Side-chain swaps in an antibody against a HicB-like antitoxin

The target was a bacterial HicB-like antitoxin domain-containing protein: MSSLQTTLFNYTVIFEPELDGGYHVFCPMLQGCHSQGDSFEEALANITEAMELYLDSLLADEEPIPE

The starting antibody Fv, with each chain numbered sequentially, was: VH: QVQLQQSGPRLVRPSQTLSLTCAISGDSITSSSAYWSWIRQSPSRGLEWLGRTLVSYDKSNDYAVSVKSRITVNPDTSRNQFTLQLNSVTPEDTALYYCAREPVFTRRSEEQALEYWGQGTLVTVSS VL: QSALTQPASVSGSPGQSITISCTGTSSDIGRGHYVNWYQQHPDKAPKVLLYEVSKRPSGVSSRFSGSKSGNTASLTISGLQAEDQADYHCSSFKTVIHWVFGGGTKLTVL

Predicted starting complex, target first:
């Protein structure tokens, strides 16, 4: 199956289908921000929270938000 | 059941490269659900996460700021193992080194902890 | 700030309860529910004791409980037993990439 792209919080998110169903999902602009899920909906929810945690931590530490 | 087996020299001289290997059984280094990480432990600093590699998809490595100029974590997919290389060591790098399986983040947090660790390798850096 | 603060040592007698604190910042302990505790006996790798602040893996006694308030997490061991004598480490995430750990607490059972 081909990878799928979408946009969350103005960042591109890439969904890579796995052989047994489900997805590995990541945000390239946020280095190290990865998640997974057994369905598209679960992977979407998981990466959304991972991105929120990543961005909130950058803000709390007053670090630059990647453009 | 995942098991991690460490190997490598226990004595390294200052300015040399510390190199350790972690062999994986019961899981694949190419797993999309796990990073493969190195952690060290010393009396003065306690447990210290050093870095990780994810082989699948983005093939990314993340390193602790304190060591990022000196560290490399290399996967070897043909042997289902990964290595730590820490360059230019000093006596302050003397520690007990562990490899560990680090789950990819999910909201179902039962996999949010470091469940699987190698047996540990005490590395002494001295002349 | 990446290091978490734990007391260096605590002690108790069998049957007592003890609490080990772990203090961090709003960007780790104070954010969400990503707090883990590890138990480490001498010459052994750390073992997961609690995850997600207070959840116990299968096989971990209900004598171990966890909580947090603000930037401080707590591990409570009730009904203290000799086998509980070990080192205890807290951990959290920073930016879902970097694990941060406490300095460790040595528990002595009298």
């Amino acid at each position: 199956m081909s990878s799928l792209q979408t946009t969350l919080f103005n960042y591109t998110v890439i969904f890579e289908p796995e052989l047994d169903g489900g997805y590995h999902v990541f945000c390239p602009m946020l280095q190290g921000c990865h998640s997974q899920g057994d369905s598209f909906e679960e992977a979407l929810a998981n990466i959304t929270e991972a991105m929120e945690l990543y961005l909130d931590s950058l803000l709390a530490d007053e670090e630059p938000i990647p453009e | 059941q995942v098991q991690l087996q460490q190997s490598g020299p226990r004595l390294v001289r200052p300015s040399q490269t510390l190199s350790l290997t972690c062999a994986i059984s019961g899981d694949s280094i190419t797993s999309s659900s796990a990073y493969w990480s190195w952690i060290r432990q010393s009396p003065s600093r306690g447990l210290e996460w050093l870095g990780r590699t994810l082989v699948s998809y983005d093939k990314s490595n993340d390193y602790a700021v304190s060591v990022k100029s000196r560290i490399t974590v290399n996967p070897d997919t043909s042997r289902n193992q990964f290595t730590l290389q820490l360059n230019s060591v000093t006596p302050e790098d003397t520690a007990l080194y562990y490899c560990a399986r680090e789950p990819v983040f999910t909201r179902r947090s039962e996999e949010q902890a470091l469940e699987y660790w190698g047996q540990g390798t005490l590395v002494t850096v001295s002349s | 700030q990446s290091a978490l603060t734990q007391p260096a040592s605590v002690s108790g007698s069998p049957g007592q309860s003890i609490t080990i604190s772990c203090t961090g910042t709003s960007s780790d302990i104070g954010r969400g529910h990503y707090v883990n505790w590890y138990q480490q006996h001498p010459d052994k790798a750390p073992k997961v004791l609690l995850y997600e602040v207070s959840k116990r893996p299968s096989g971990v006694s209900s004598r171990f409980s966890g909580s947090k308030s603000g930037n401080t997490a707590s591990l409570t061991i009730s009904g203290l037993q000799a086998e509980d004598q070990a080192d205890y480490h807290c951990s959290s995430f920073k930016t879902v990439i970097h694990w941060v750990f406490g300095g460790g607490t040595k528990l002595t059972v009298l």

All structures and binding effects described here were inferred by computation, not observed in experiments.

The first candidate carried heavy F105H and T106I. Heavy Phe105 had lain against target Glu49, Ala50 and Leu53, while heavy Thr106 only grazed the target. Computed binding went down. The histidine hydrogen-bonded to target Glu49 but lost Leu53, and the isoleucine met target Gln36. A polar bond may have been poor compensation for hydrophobic contact.

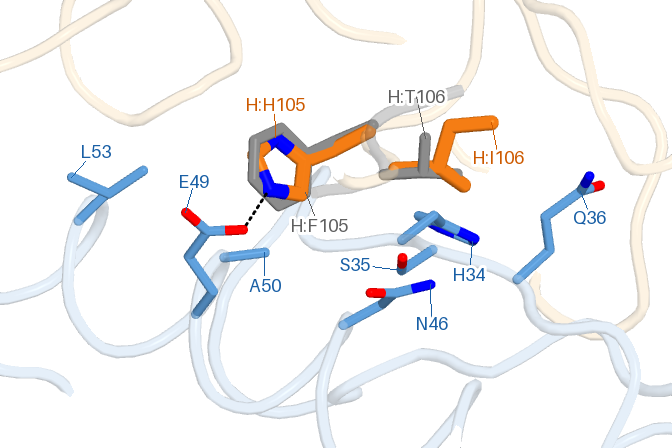
Heavy F105H and T106I near target Gln36, Glu49 and Leu53, with old side chains gray, new ones orange and target residues blue. These views use one predicted model apiece and draw its polar contacts as dashes; the discussion ignores those that don't recur across predictions.

The starting design remained the parent, and the same helix-facing phenylalanine and loosely engaged threonine were replaced through heavy F105Y and T106Q. This candidate was inferior by the score. The tyrosine kept the ring's contacts and added a hydrogen bond to target Glu49, and the glutamine touched Gln36. However, light Arg31 and Tyr34 lost their packing against target Leu53, suggesting that the extra hydroxyl disturbed its surroundings.

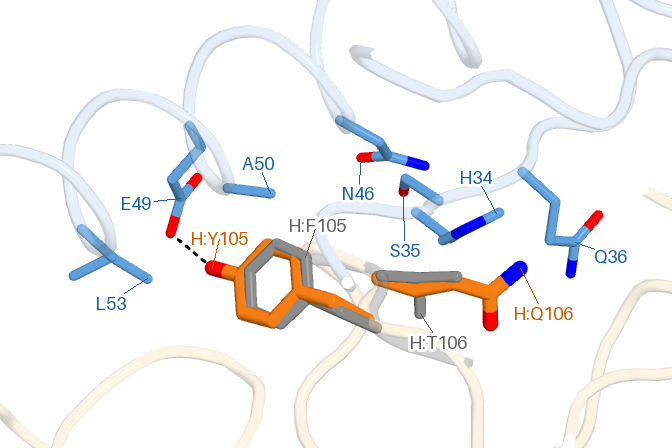
Heavy F105Y and T106Q beside target Gln36, Glu49, Ala50 and Leu53.

Heavy S60F and T106R enlarged two small residues, the serine just brushing target His34 and the threonine skimming Ser35, Gln36 and Asn46. The pair was predicted to stabilize the complex, and this candidate became the parent. The phenylalanine settled against target Phe26 and His34, while the arginine hydrogen-bonded to target Gln36 and formed salt bridges with Asp38 and Glu42. Matching that acidic patch probably helped, although neither swap was tested alone.

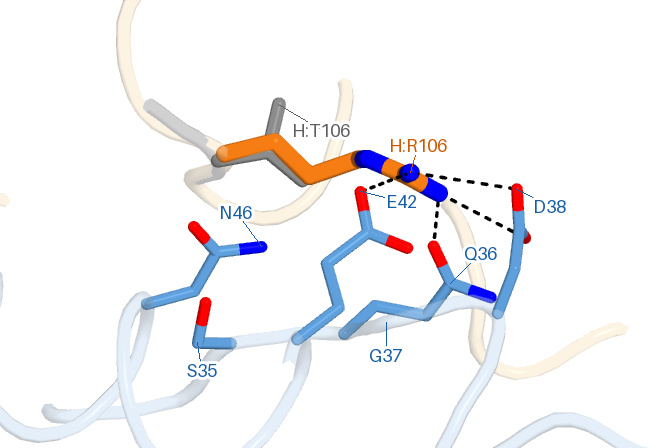
Heavy T106R with target Gln36, Asp38 and Glu42.

Next came heavy S56G and R107P. The serine had hydrogen-bonded to target Glu16, and the arginine had rested on Glu49. Computed binding was essentially unchanged, so the parent stayed. The glycine made no lasting contact, but the proline lay against target Asn46 and Glu49, and heavy Arg108 gained a salt bridge to that glutamate. Losses and gains may have cancelled.

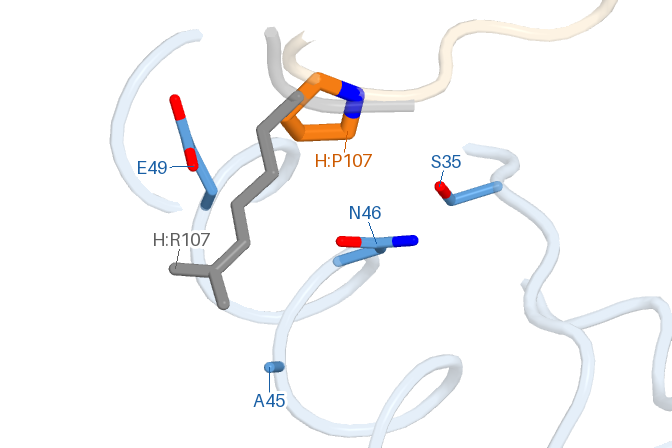
Heavy R107P beside target Ala45, Asn46 and Glu49.

Heavy F60I replaced the ring lying on target Phe26 and His34, and light S27R replaced a serine hydrogen-bonded to target Asp61. Computed binding went down sharply. The arginine formed a salt bridge with target Asp61 and touched Ala60, but the isoleucine scarcely reached the target, and heavy Tyr35, Leu54 and Ser56 each lost a contact. A β-branched residue may have fitted this loop poorly, though the arginine could also have been responsible.

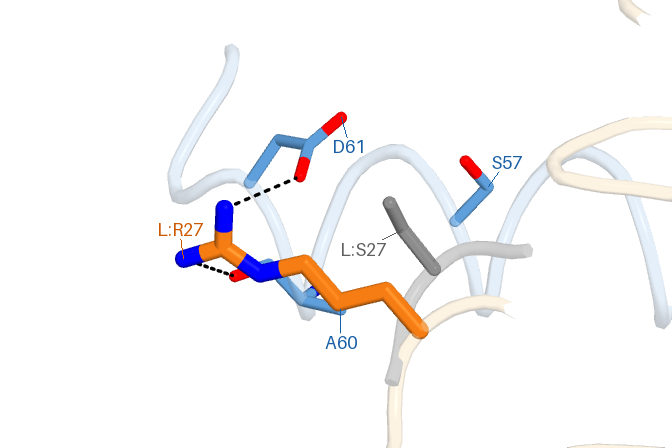
Light S27R near target Ser57, Ala60 and Asp61.

Heavy F60G removed the same ring altogether, alongside light T95S, which trimmed a threonine resting on target Ser57. The candidate was superior by the score and became the parent. The glycine had no steady partner and the serine made only faint contact, but heavy Ser32 gained hydrogen bonds to target His24 and Gln36. The benefit may therefore have come from a shift in how the antibody sat, and the ring at heavy position 60 appeared dispensable.

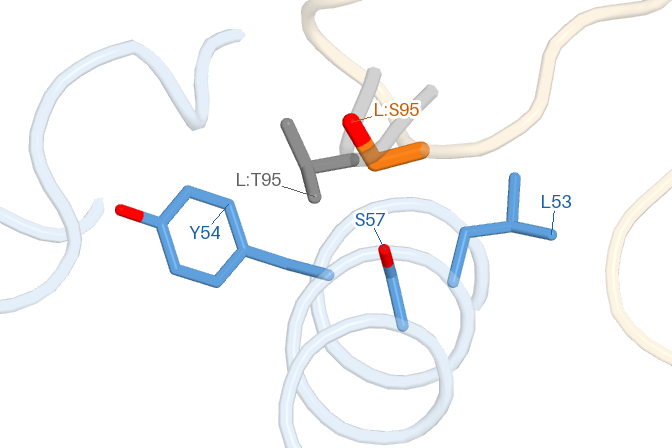
Light T95S beside target Leu53, Tyr54 and Ser57.

In this parent, heavy Tyr57 hydrogen-bonded to target Glu16 and covered His24, Phe26 and His34, while heavy Arg106 paired with target Asp38 and Glu42. Swapping both, as heavy Y57I and R106N, was predicted to destabilize the complex severely. The isoleucine held on to the aromatic residues but lost target Glu16, and the short, neutral asparagine could form no salt bridges. Heavy Ser32 also lost hydrogen bonds, so the cost probably reflected several missing polar interactions.

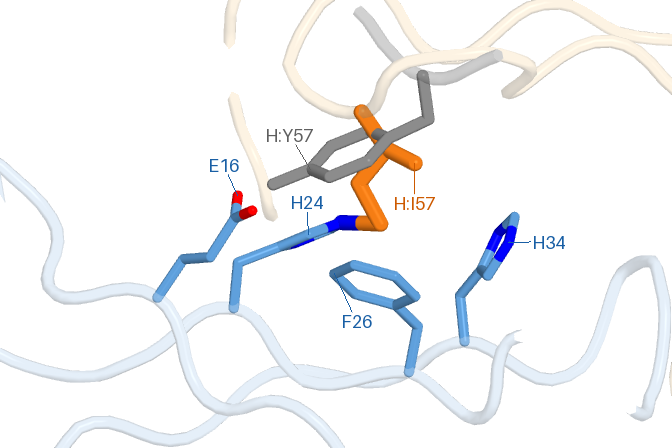
Heavy Y57I among target Glu16, His24, Phe26 and His34.

Another candidate combined heavy L54Y, Y57F and R106S with light I97V. Besides the tyrosine and arginine just described, it altered a leucine touching target His34 and an isoleucine touching Gly32 and Tyr54. It was far inferior by the score. Heavy Tyr54 gained a hydrogen bond to target His24 and light Val97 kept the old contacts, but heavy Phe57 covered less of the strands and heavy Ser106 lacked the salt bridges. The lost charge was again a likely contributor.

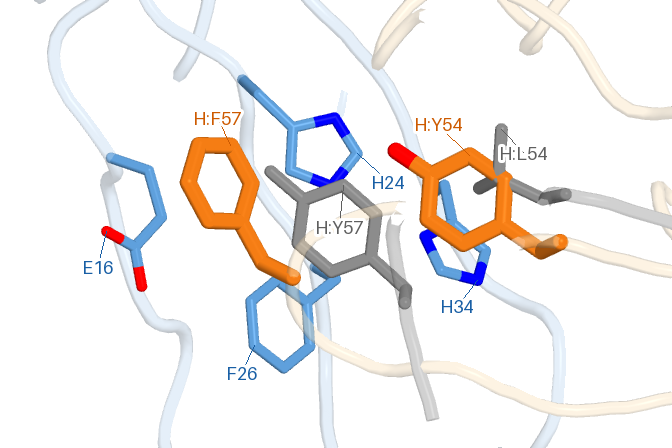
Heavy Y57F and L54Y against target Glu16, His24, Phe26 and His34.

Heavy F105Y and R106D added a hydroxyl to the ring on target Glu49, Ala50 and Leu53 and reversed the charge facing Asp38 and Glu42. Computed binding fell steeply. The tyrosine again bonded to target Glu49, while the aspartate, despite a hydrogen bond to Asn46, sat close to negatively charged Glu42. Turning attraction into repulsion plausibly explained much of the drop.

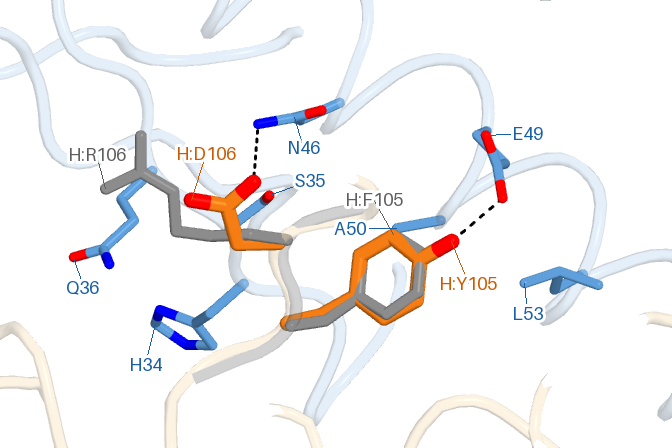
Heavy F105Y and R106D near target Gln36, Asn46, Glu49 and Leu53.

Heavy Y35Q was then paired with light V96Y. The heavy tyrosine had hydrogen-bonded to the backbone of target Gly32, and the light valine had nestled among target Cys33, Ala50 and Tyr54. By the score, the result was greatly inferior. The complex could not be modelled reliably, leaving the new contacts unknown. Crowding by the larger light residue and loss of the heavy chain's hydrogen bond were both possible causes.

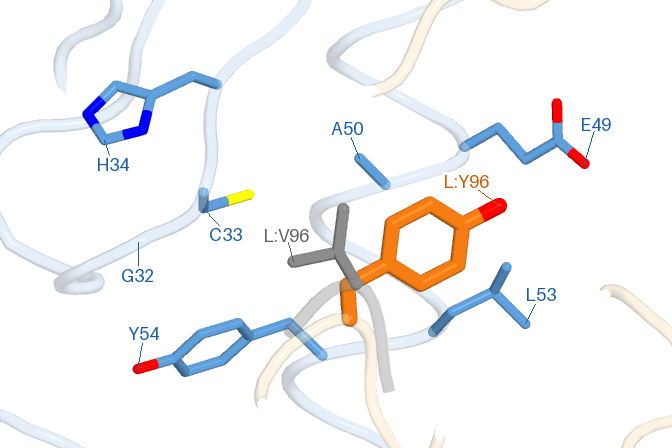
Light V96Y with target Cys33, Ala50, Leu53 and Tyr54.

The next candidate carried heavy G60S and R107P with light F93L and I97V. Heavy Arg107 had lain along target Ala45, Asn46 and Glu49, and light Ile97 against target Gly32 and Tyr54; the other two residues had no stable contacts. Computed binding went up, and all four swaps passed into the new parent. The proline touched target Asn46 and Glu49, the valine kept the isoleucine's partners, and the serine and leucine made little or no contact. Heavy Asp62 gained a hydrogen bond to target Gln31. Proline may have steadied the loop beside heavy Arg106, but it had brought no net gain alongside heavy S56G and could not be credited alone.

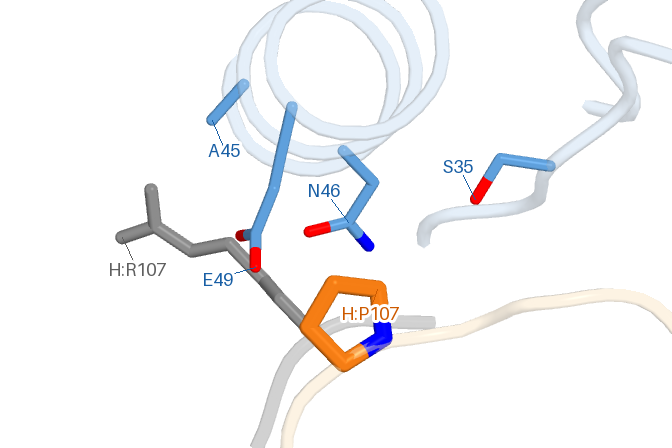
Heavy R107P near target Ser35, Ala45, Asn46 and Glu49.

Heavy Y35F and D58G removed a hydroxyl bonded to the backbone of target Gly32 and an aspartate resting on Phe26. The candidate was about level with the parent by the score and was not kept. The phenylalanine leaned on target His34, while the glycine hardly met the target. Either the old interactions mattered little or the new packing made up for them.

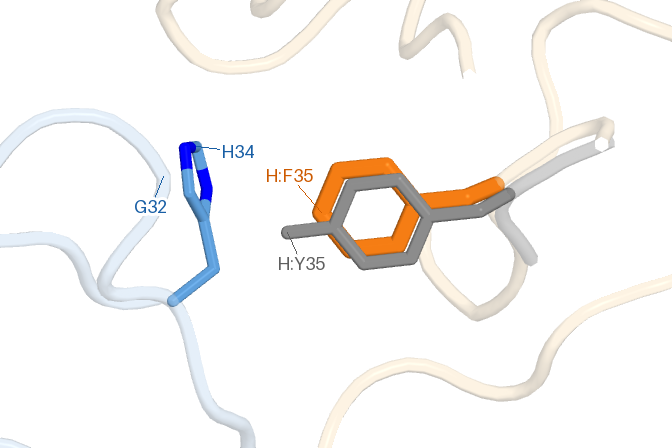
Heavy Y35F beside target Gly32 and His34.

Heavy Y57Q, R106L and R108Y were tried with light V97F. The tyrosine had touched target Glu16 and His24, the arginines had paired with Asp38, Glu42 and Glu49, and the valine had met Gly32 and Tyr54. A large destabilization of the complex was predicted. The glutamine hydrogen-bonded to target Ser3 and Glu16, and the phenylalanine reached Cys33, Ala50, Leu53 and Tyr54. Heavy Leu106 still touched target Gln36 and heavy Tyr108 bonded to target Glu49, but these contacts apparently could not replace the salt bridges.

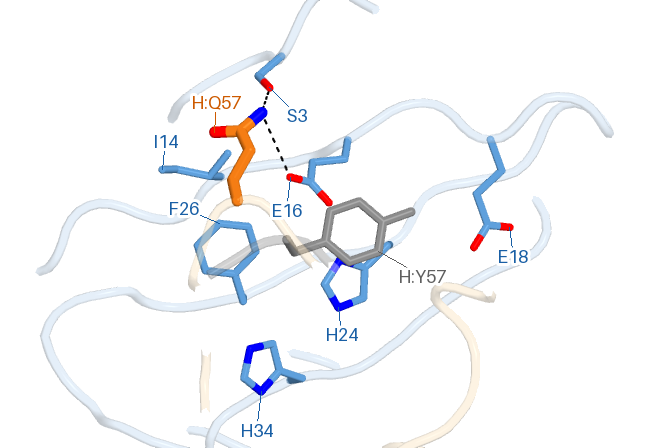
Heavy Y57Q among target Ser3, Glu16, His24 and Phe26.

Heavy L54F enlarged the leucine on target His34, and heavy P107R restored arginine in place of the proline on target Asn46 and Glu49. Computed binding went down. Yet the phenylalanine added contact with target His24, and the arginine gained a salt bridge to Glu49. The contacts did not explain the decline, though a more flexible loop might have contributed.

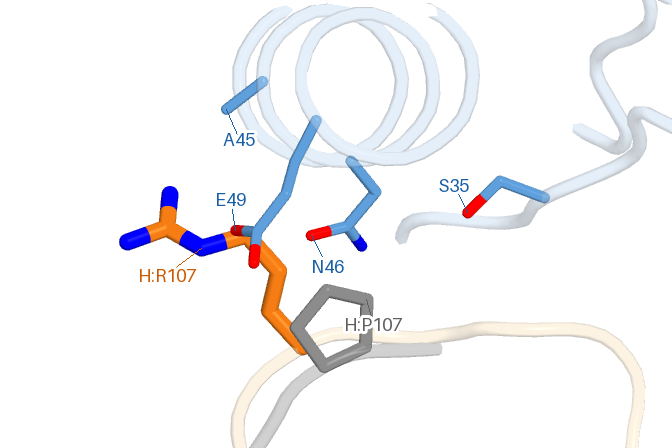
Heavy P107R beside target Asn46 and Glu49.

Heavy L54N, S60H and N61S came together with light V96M. The leucine had rested on target His34, the serine had grazed that area, the asparagine had made a backbone hydrogen bond to Gln31, and the valine had touched Ala50 and Leu53. These swaps were predicted to destabilize the complex. The backbone bond survived, the histidine met target Gln31, Gly32 and His34, and the methionine added target Tyr54. Heavy Asn54, however, nearly lost target His34, so giving up the leucine's packing was one possible cause.

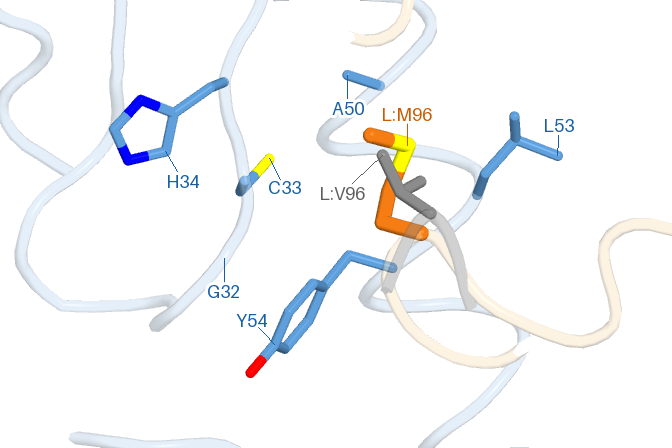
Light V96M against target Ala50, Leu53 and Tyr54.

Heavy F105G and P107R were combined with light L93F and S95V. Heavy Phe105 had covered target Glu49, Ala50 and Leu53 and the proline had touched Asn46 and Glu49, whereas the light residues made little or no contact. The candidate proved far inferior by the score. The glycine lost both the packing and a backbone hydrogen bond to target Ser35, which the arginine took over, suggesting a rearranged loop. Light Val95 reached target Tyr54, Ser57 and Leu58, but this seemingly could not offset the missing ring.

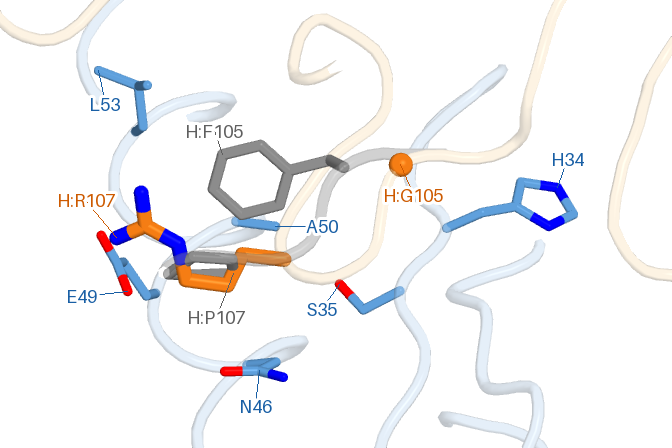
Heavy F105G and P107R near target Ser35, Asn46, Glu49, Ala50 and Leu53.

Heavy D58R and P107S replaced the aspartate on target Phe26 and the proline on Asn46 and Glu49. Computed binding dropped, and the parent was retained. The arginine still touched target Phe26, while the serine traded the proline's packing for a hydrogen bond to Glu49. Heavy Arg106 lost contact with target Gly37, and heavy Ser33 lost its bond to target Gln36, perhaps because the loop was less firmly held without proline.

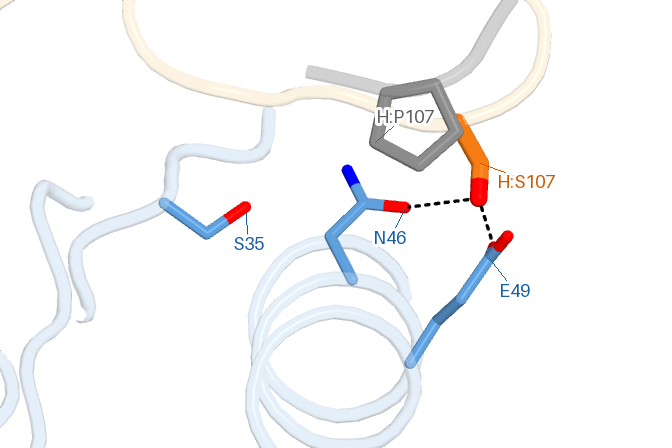
Heavy P107S with target Ser35, Asn46 and Glu49.

The best design overall was the eleventh candidate, which was far superior to the start by the score and had a confidently predicted interface. It carried heavy T106R and R107P and light F93L, T95S and I97V, with heavy position 60 back at serine. Its sequence was: VH: QVQLQQSGPRLVRPSQTLSLTCAISGDSITSSSAYWSWIRQSPSRGLEWLGRTLVSYDKSNDYAVSVKSRITVNPDTSRNQFTLQLNSVTPEDTALYYCAREPVFRPRSEEQALEYWGQGTLVTVSS VL: QSALTQPASVSGSPGQSITISCTGTSSDIGRGHYVNWYQQHPDKAPKVLLYEVSKRPSGVSSRFSGSKSGNTASLTISGLQAEDQADYHCSSLKSVVHWVFGGGTKLTVL

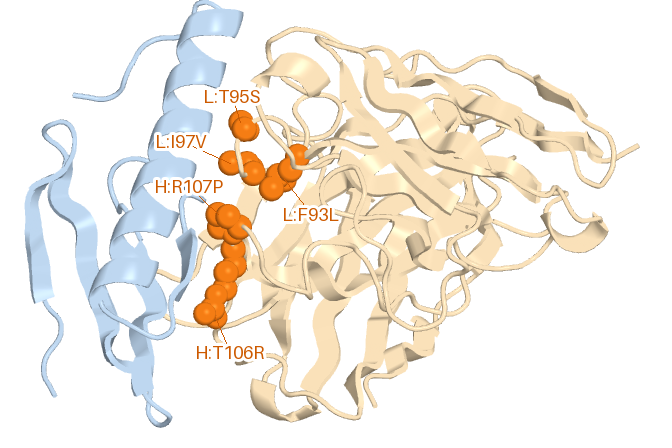
The whole final complex, with the target pale blue, the binder pale orange and side chains that differ from the start as orange spheres.

Against this target, the predictions favored a third heavy loop that combined hydrophobic packing with positive charge. Heavy Phe105 covered target Ala50 and Leu53, heavy Arg106 paired with target Asp38 and Glu42, and heavy Arg108 paired with target Glu49, with proline the preferred residue between the arginines. Along the target's strands, they favored heavy Leu54 on His34, heavy Tyr57 on Glu16 and His24, and small, polar heavy Ser32 bonding to Glu18, His24 and Gln36. Compact hydrophobic residues at light positions 96 and 97 suited the target helix around Leu53 and Tyr54, while light Lys94 met target Asp61.

The predictions disfavored candidates with a more polar ring or no ring at heavy position 105, and every candidate that gave up heavy Arg106 fared much worse. Those that replaced heavy Leu54 or Tyr57, or enlarged light residue 96 or 97, also lost ground. Because swaps always came in groups, these preferences remained inferences, but added contacts alone were a poor guide to computed binding.